User: The target is a bacterial DUF4298 domain-containing protein, possibly a single domain of it.

Target sequence: MAGGGRREEIDAKIALWERELERLRVVLANAPEALSAKHHPTFVEVYRRKEVAKSRWEAIRGVYRPEAEGVRRCEDALAGMEAAWPQAHAMLTEVLPVRAA

Starting nanobody, numbered sequentially rather than by an antibody scheme: EVQLLESGGGEVQPGGSLRLSCAASGFIISNAVMHWYRQAPGKQREWVSTIFNKGITVYAESVKGRFTISRDNAKNTLYLQMSSLRAEDTAVYYCARSTSDGGSNNVWGQGTLVTVKP

Predicted structure:
Amino acid sequence: MAGGGRREEIDAKIALWERELERLRVVLANAPEALSAKHHPTFVEVYRRKEVAKSRWEAIRGVYRPEAEGVRRCEDALAGMEAAWPQAHAMLTEVLPVRAA
Amino acid sequence: EVQLLESGGGEVQPGGSLRLSCAASGFIISNAVMHWYRQAPGKQREWVSTIFNKGITVYAESVKGRFTISRDNAKNTLYLQMSSLRAEDTAVYYCARSTSDGGSNNVWGQGTLVTVKP
Repeated sequence: MAGGGRREEIDAKIALWERELERLRVVLANAPEALSAKHHPTFVEVYRRKEVAKSRWEAIRGVYRPEAEGVRRCEDALAGMEAAWPQAHAMLTEVLPVRAA
Repeated sequence: EVQLLESGGGEVQPGGSLRLSCAASGFIISNAVMHWYRQAPGKQREWVSTIFNKGITVYAESVKGRFTISRDNAKNTLYLQMSSLRAEDTAVYYCARSTSDGGSNNVWGQGTLVTVKP
């Protein structure tokens, strides 16, 4: 009963992280080497956390009444990614050019 | 059509080494974000490593220092060099390509089995 709305919420969160990290990857790949290198360690760590969260969510997402350990591992990974996400967001706003109106 | 074909799996003793290959067709591997995943019997699929189109690499903590992801752009082939193998590395290993549109759908290979035996 708590699964439907939360499932959609987690799906949307992972999709947002995927899109924004892909944007950041492209921007960093096209940035000057010094700027790109400055942000590589942070980008790699946030990406790693996204992959862990995504993998653990995919393991339980379609399972009827998943095991408590699987749920806990997934929640820990989501929390870890949520804690790291502001670093990626700050990096994205720093390296992207200001959009013209 | 995009296809990924893994090979190089087999049986190995603890502490041994193997190199897995993933032949890619239908796209240029150096333009893509490529991954290795693995799935042990009865367990969930686990992310192992990623190589980005610029060559930056990322590893799961459990394999860091023992596994190396790489590619040969001329052969359009992804590799996973595994060393210091342990029993917990026994799994089917999958090659995968990320989509670039922000979706979460990977293109997957069919997998290659690695068995670490005493």

Reply: All structures and binding outcomes here are computed predictions, with no measurements behind them.

User: Is N53W+D101G something I'd regret ordering, binding-wise?

Reply: No, it improves predicted binding and becomes the baseline. In the binder's CDR2, N53 only hydrogen-bonds to target R25, whereas the broad tryptophan ring lies against R25, L28, A29, H40 and F43. In CDR3, D101 grazes target R19, and glycine makes no lasting contact.

The pose also shifts. Binder K54 trades target A29 for a salt bridge to E33, binder F52 trades target R25 for V44, and binder H35 replaces T50 against target Y47. Covering a largely nonpolar patch plausibly helps, but the two mutations arrive together, so neither can take sole credit.

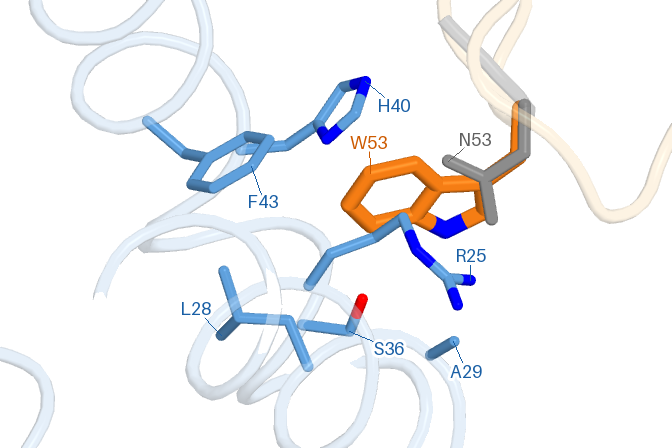
N53W beside target R25, L28, A29, H40 and F43, with the old binder laid onto the new pose, the old side chain gray, the new one orange and target residues blue. Here and below, any dashes link polar atoms that lie close in one sampled model; the text counts only contacts that most of the models share.

User: Is G102D likely to help or harm binding?

Reply: It is predicted to be very harmful. Binder G102, in CDR3, just brushes target E18, and with aspartate no reliable binding pose emerges. The loop may need glycine's small size or backbone freedom.

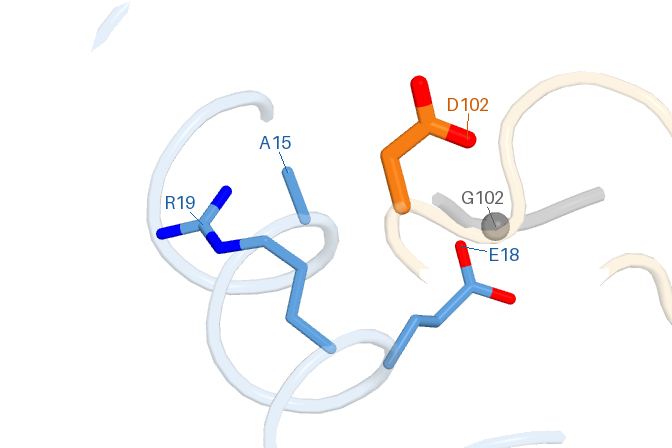
G102D with target A15, E18 and R19.

User: What is the expected outcome of F52Y relative to the baseline?

Reply: Binding is expected to be severely impaired. Binder F52, in CDR2, nestles among target H40, F43, V44 and Y47, while the tyrosine variant cannot be placed with confidence. Tyrosine adds only a hydroxyl, which suggests this mostly hydrophobic site lacks room or a hydrogen-bond partner for it.

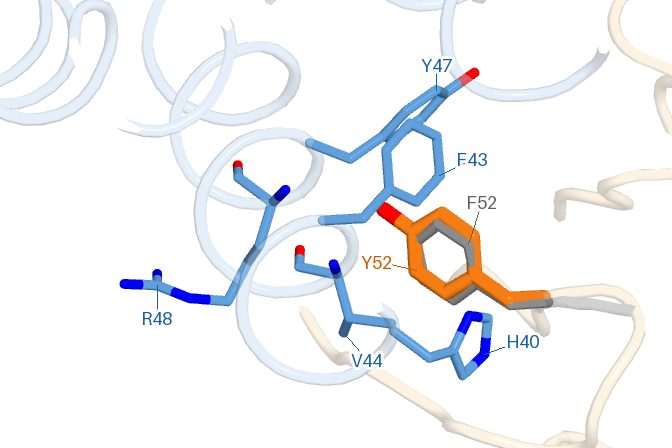
F52Y laid onto the baseline pose, among target H40, F43, V44, Y47 and R48.

User: Should S98V stay on my panel or come off?

Reply: Drop it; predicted binding declines sharply. Binder S98, in CDR3, hydrogen-bonds to target Y47. Valine's side chain cannot make that bond and adds branched bulk, either of which could explain why the modelled complex becomes uncertain.

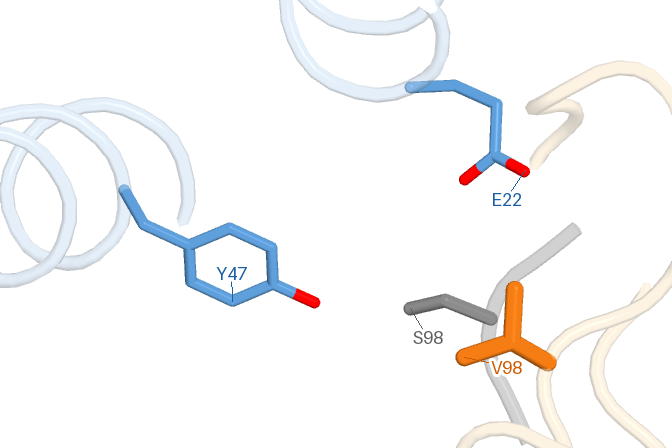
S98V with target E22 and Y47.

User: A colleague and I disagree about T99Y. Does it bind better or worse than the baseline?

Reply: Far worse, by prediction. Binder T99, in CDR3, only skims target E22, and the variant has no dependable pose. A large ring might crowd the loop, but so faint a contact does not explain the loss.

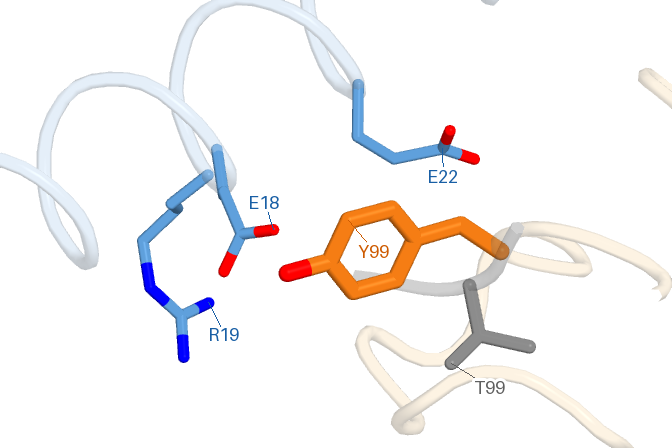
T99Y with target E18, R19 and E22.

User: Is S100V expected to increase affinity?

Reply: No, a decrease is expected. Binder S100, in CDR3, hardly reaches target E22, while valine rests against it. A nonpolar side chain offers a carboxylate no hydrogen bond, so closer contact need not help, and this position may prefer something small.

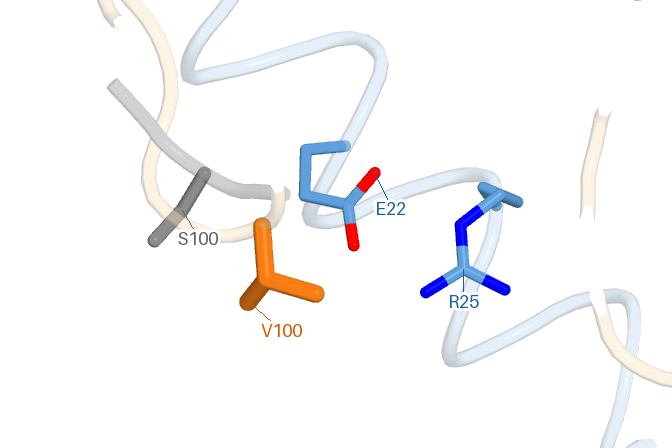
S100V with target E22 and R25.

User: Would I be glad or sorry to have ordered G102I?

Reply: Probably sorry; predicted binding gets much worse. In place of binder G102's light touch on target E18, there is no trustworthy pose. Charged and hydrophobic replacements both fare badly, which points to a need for glycine itself.

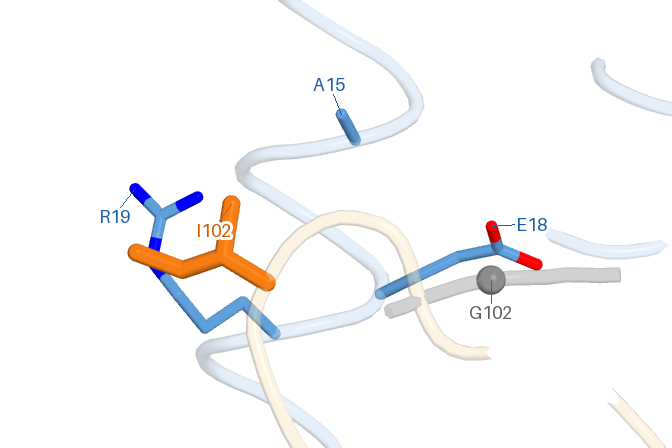
G102I laid onto the baseline pose, near target A15, E18 and R19.

User: Is K54N likely to be harmful, neutral or beneficial?

Reply: It is predicted to be very harmful. Binder K54, in CDR2, forms a salt bridge with target E33 and lies along S36 and H40. The variant finds no convincing placement. Asparagine is shorter and uncharged, so it probably cannot replace those contacts, though that may be only part of the cause.

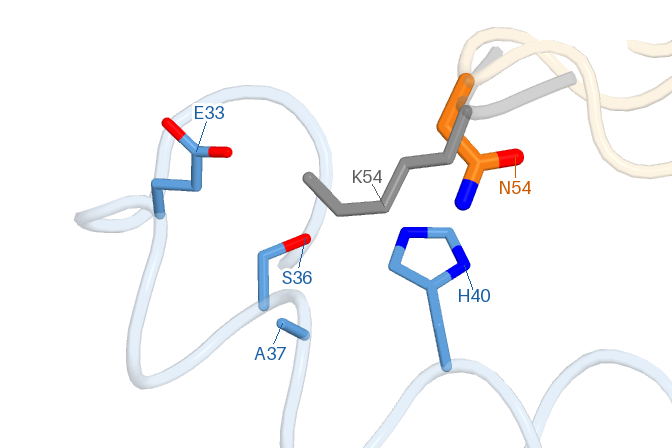
K54N with target E33, S36, A37 and H40.

User: Report the expected outcome of S100Q relative to the baseline.

Reply: Binding is expected to be impaired. Serine grazes target E22, and the longer glutamine still only grazes E22 and R25. Elsewhere, binder W47 gains a backbone hydrogen bond with target S55, while binder K54 leaves target S36. Together with S100V, this suggests extra bulk here brings no benefit, polar or not.

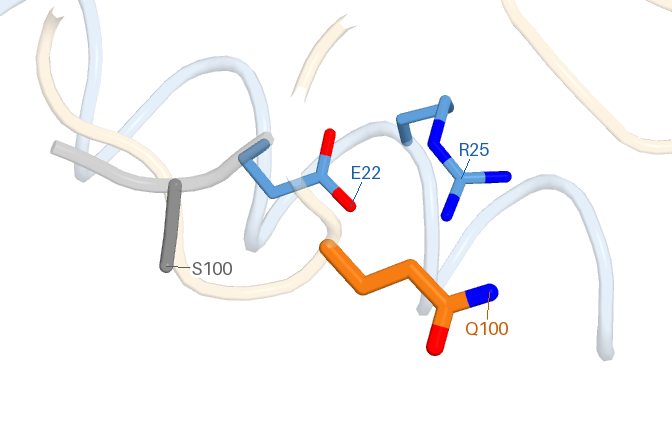
S100Q near target E22 and R25, with the old binder laid onto the new pose.

User: Would leaving W53Y+K54L off the panel mean missing a better binder?

Reply: No, predicted binding falls steeply. In the baseline, binder W53 covers the target patch around L28 and F43, and binder K54 pairs with target E33. With a smaller ring and no positive charge, the variant has no reliable pose. This pair alone cannot show how the blame divides.

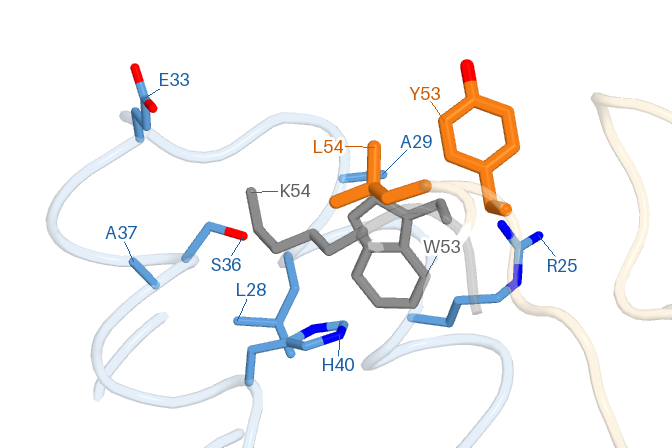
W53Y+K54L with target R25, L28, A29, E33, S36, A37 and H40.

User: My colleague wonders how W53Y alone compares with the baseline. What is your opinion?

Reply: It is predicted to bind more poorly. Tyrosine keeps target R25, L28, A29 and H40 and adds a hydrogen bond to H40, but no longer reaches F43. Binder H35, F52 and K54 also lose contact with target Y47, V44 and S36, respectively, while binder T50 and V58 pick up Y47 and V44.

Tryptophan's wider surface seems worth more than the new hydrogen bond. The loss is milder than with W53Y+K54L, implying that K54L does additional harm there.

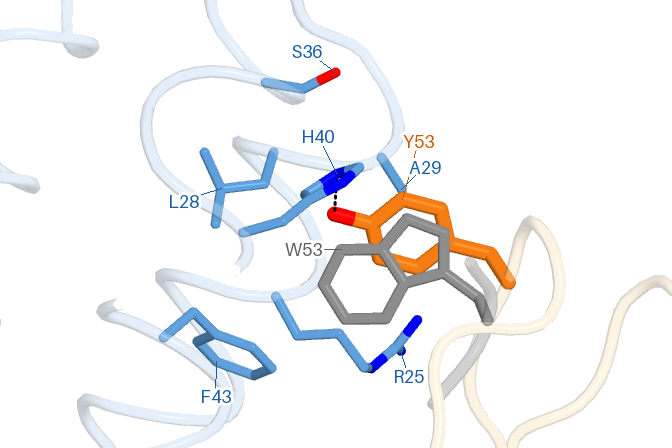
W53Y with target R25, L28, A29, S36, H40 and F43.

User: Is W53P+K54G expected to increase affinity?

Reply: No, a decrease is expected. Of tryptophan's target partners, proline keeps only R25, and glycine holds none of lysine's. The pose shifts, and binder S98 loses its hydrogen bond to target Y47, while binder T50, F52 and V58 gain contact with target Y47, R25 and V44, respectively. That rearrangement may compensate in part, but the contacts do not really explain why this costs less than K54N.

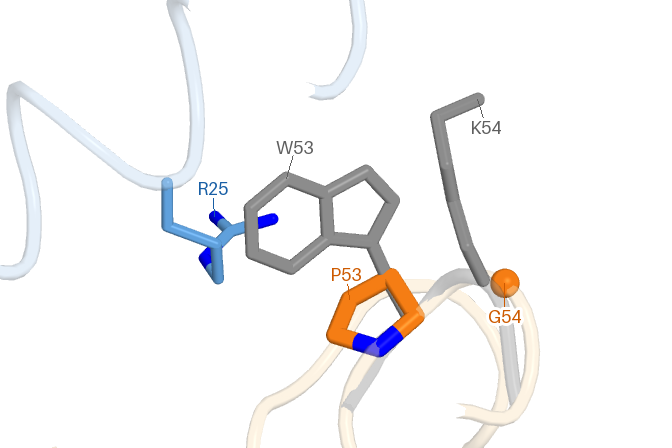
W53P+K54G near target R25, with the old binder laid onto the new pose.

User: Is V33I an order I'd regret?

Reply: No, predicted binding improves, and V33I joins N53W+D101G in the baseline. Binder V33, in CDR1, touches target R25 and Y47. Isoleucine keeps both and extends to F43, so its extra carbon plausibly fills a hydrophobic gap. Binder S104 also gains a backbone hydrogen bond with target E18.

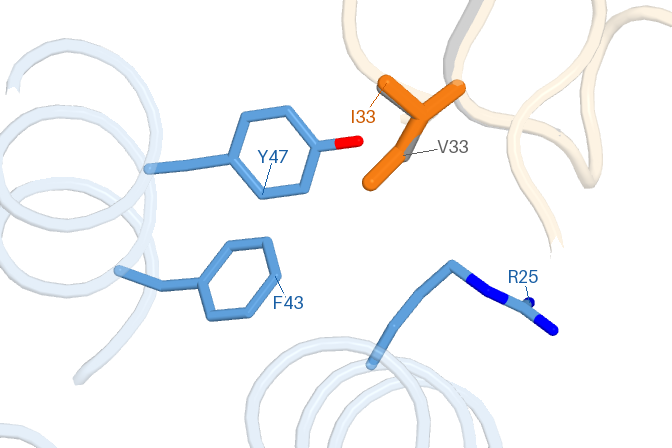
V33I with target R25, F43 and Y47.

User: Is V58G likely to harm binding or benefit it?

Reply: The prediction is serious harm. Binder V58, in CDR2, leans on target R48, whereas glycine merely brushes target V44. Binder I33, Q44 and W47 lose target F43, E58 and E51, respectively, although W47 gains R48 and binder R45 gains a backbone hydrogen bond with target S55. Valine may brace this part of the interface against the arginine's hydrocarbon stem.

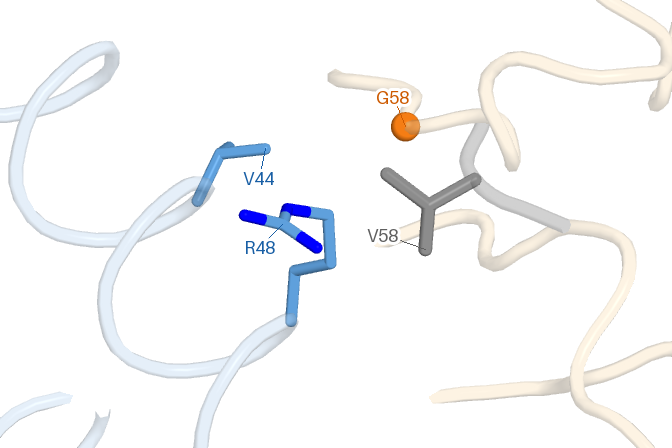
V58G with target V44 and R48.

User: What outcome is expected for I56V relative to the baseline?

Reply: Binding is expected to be greatly improved, so I56V is carried forward. Binder I56, in CDR2, contacts target H40 and V44, and valine keeps only V44. The backbone hydrogen bond between binder S104 and target E18 also disappears. A shorter side chain might relieve crowding near H40, but the contacts alone do not account for the gain.

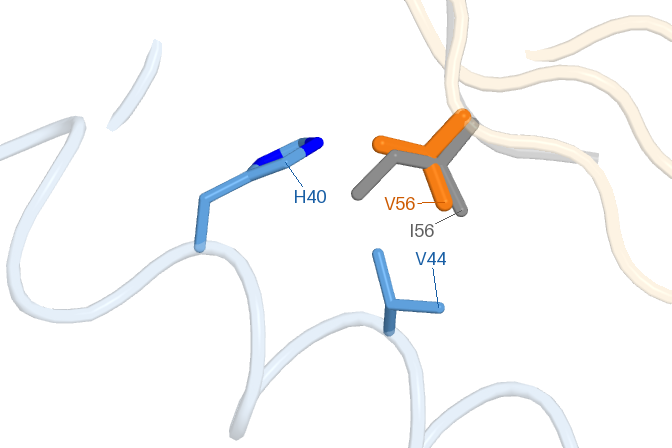
I56V with target H40 and V44.

User: Should I keep V58P on the panel or drop it?

Reply: Drop it; modelled binding declines greatly. Valine's contact with target R48 goes, and proline makes no stable replacement. Binder Q44 loses target E58, and binder W47 loses both target V52 and a backbone hydrogen bond with S55. As with glycine, removing valine seems to loosen the neighboring framework contacts, and proline may also distort the strand.

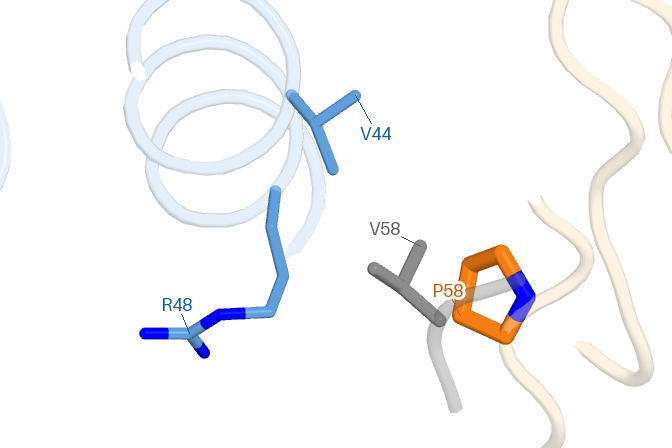
V58P with target V44 and R48.

User: A colleague asks whether F52Y+S100N binds more or less strongly than the baseline. What should I say?

Reply: That it is predicted to bind far less strongly. In the baseline, binder F52 sits against target F43, V44 and Y47, and binder S100 skims target E22. The variant cannot be positioned reliably. F52Y has that effect alone in an earlier baseline, making it the likelier cause, though S100N may contribute.

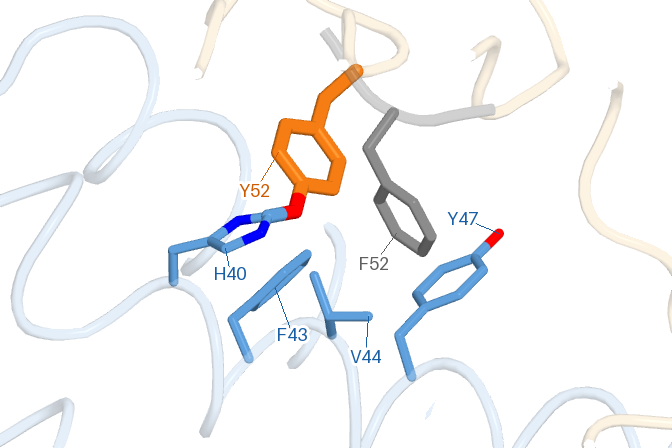
F52Y with target H40, F43, V44 and Y47.

User: Is I33N expected to raise affinity?

Reply: No, a large decrease is expected. Binder I33 fits against target R25, F43 and Y47, and with asparagine the pose becomes uncertain. A polar amide probably suits those aromatic rings much less than valine or isoleucine does.

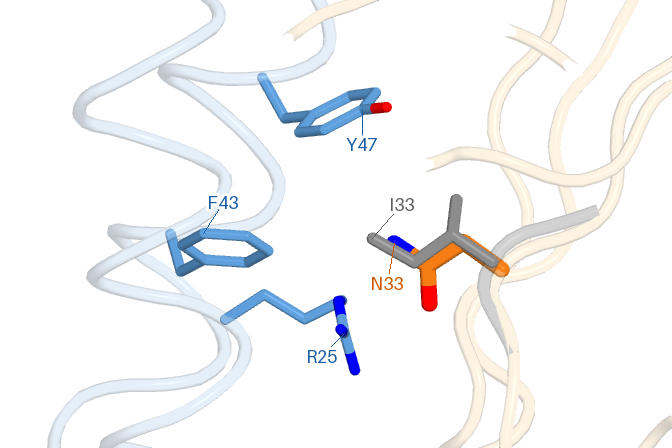
I33N laid onto the baseline pose, beside target R25, F43 and Y47.

User: Would I regret ordering S98E+S104V?

Reply: Probably; predicted binding gets much worse. Glutamate at binder position 98 keeps the hydrogen bond to target Y47 and presses against that residue, but brings a negative charge close to target E18 and E51. Binder position 104, also in CDR3, exchanges a faint contact with target K54 for one with E18. Binder W47 loses its hold on target V52 and S55. Charge repulsion is a plausible cause, although neither mutation is tested alone.

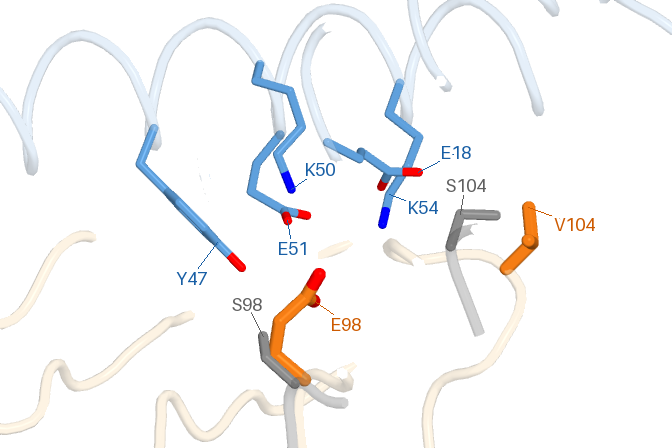
S98E+S104V with target E18, Y47, K50, E51 and K54.

User: Which design comes out best overall?

Reply: The one carrying V33I+N53W+I56V+D101G. It is predicted to bind far better than the starting nanobody, and its interface is modelled with confidence.

Final sequence: EVQLLESGGGEVQPGGSLRLSCAASGFIISNAIMHWYRQAPGKQREWVSTIFWKGVTVYAESVKGRFTISRDNAKNTLYLQMSSLRAEDTAVYYCARSTSGGGSNNVWGQGTLVTVKP

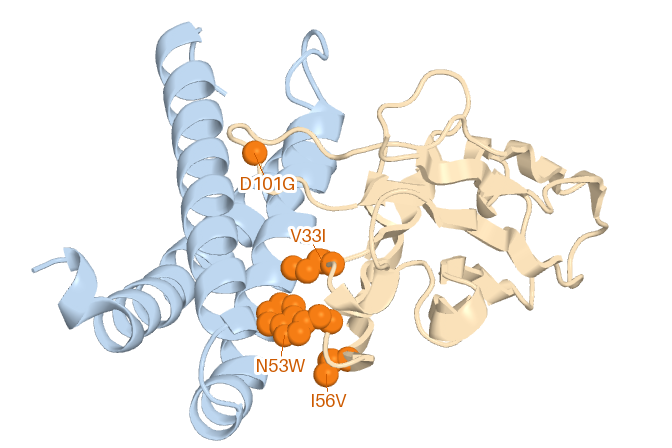
The whole final complex, with the target pale blue, the binder pale orange and side chains that differ from the start as orange spheres.

User: What does this target want from a binder?

Reply: The predictions favor a closely fitted hydrophobic surface against the target's helices. Binder I33 and F52 meet target F43 and Y47, while the large ring of binder W53 spans target R25, L28, A29, H40 and F43. Valine is favored at binder positions 56 and 58, against target V44 and R48.

Around that core, they favor matched polar partners: positively charged binder K54 for target E33, and the small hydroxyl side chain of binder S98 for target Y47. Binder H35, Y37, Q44 and W47 also line the interface, with Y37 hydrogen-bonding to target E51, but no variant tests them.

In the binder, the predictions argue against added polarity at 33 or 52, a smaller residue at 53, loss of lysine at 54, and glycine or proline at 58. CDR3 fares best with small residues from 98 to 102, including glycine at 102, so the predictions favor keeping extra bulk, and probably negative charge, away from the target's acidic E18, E22 and E51.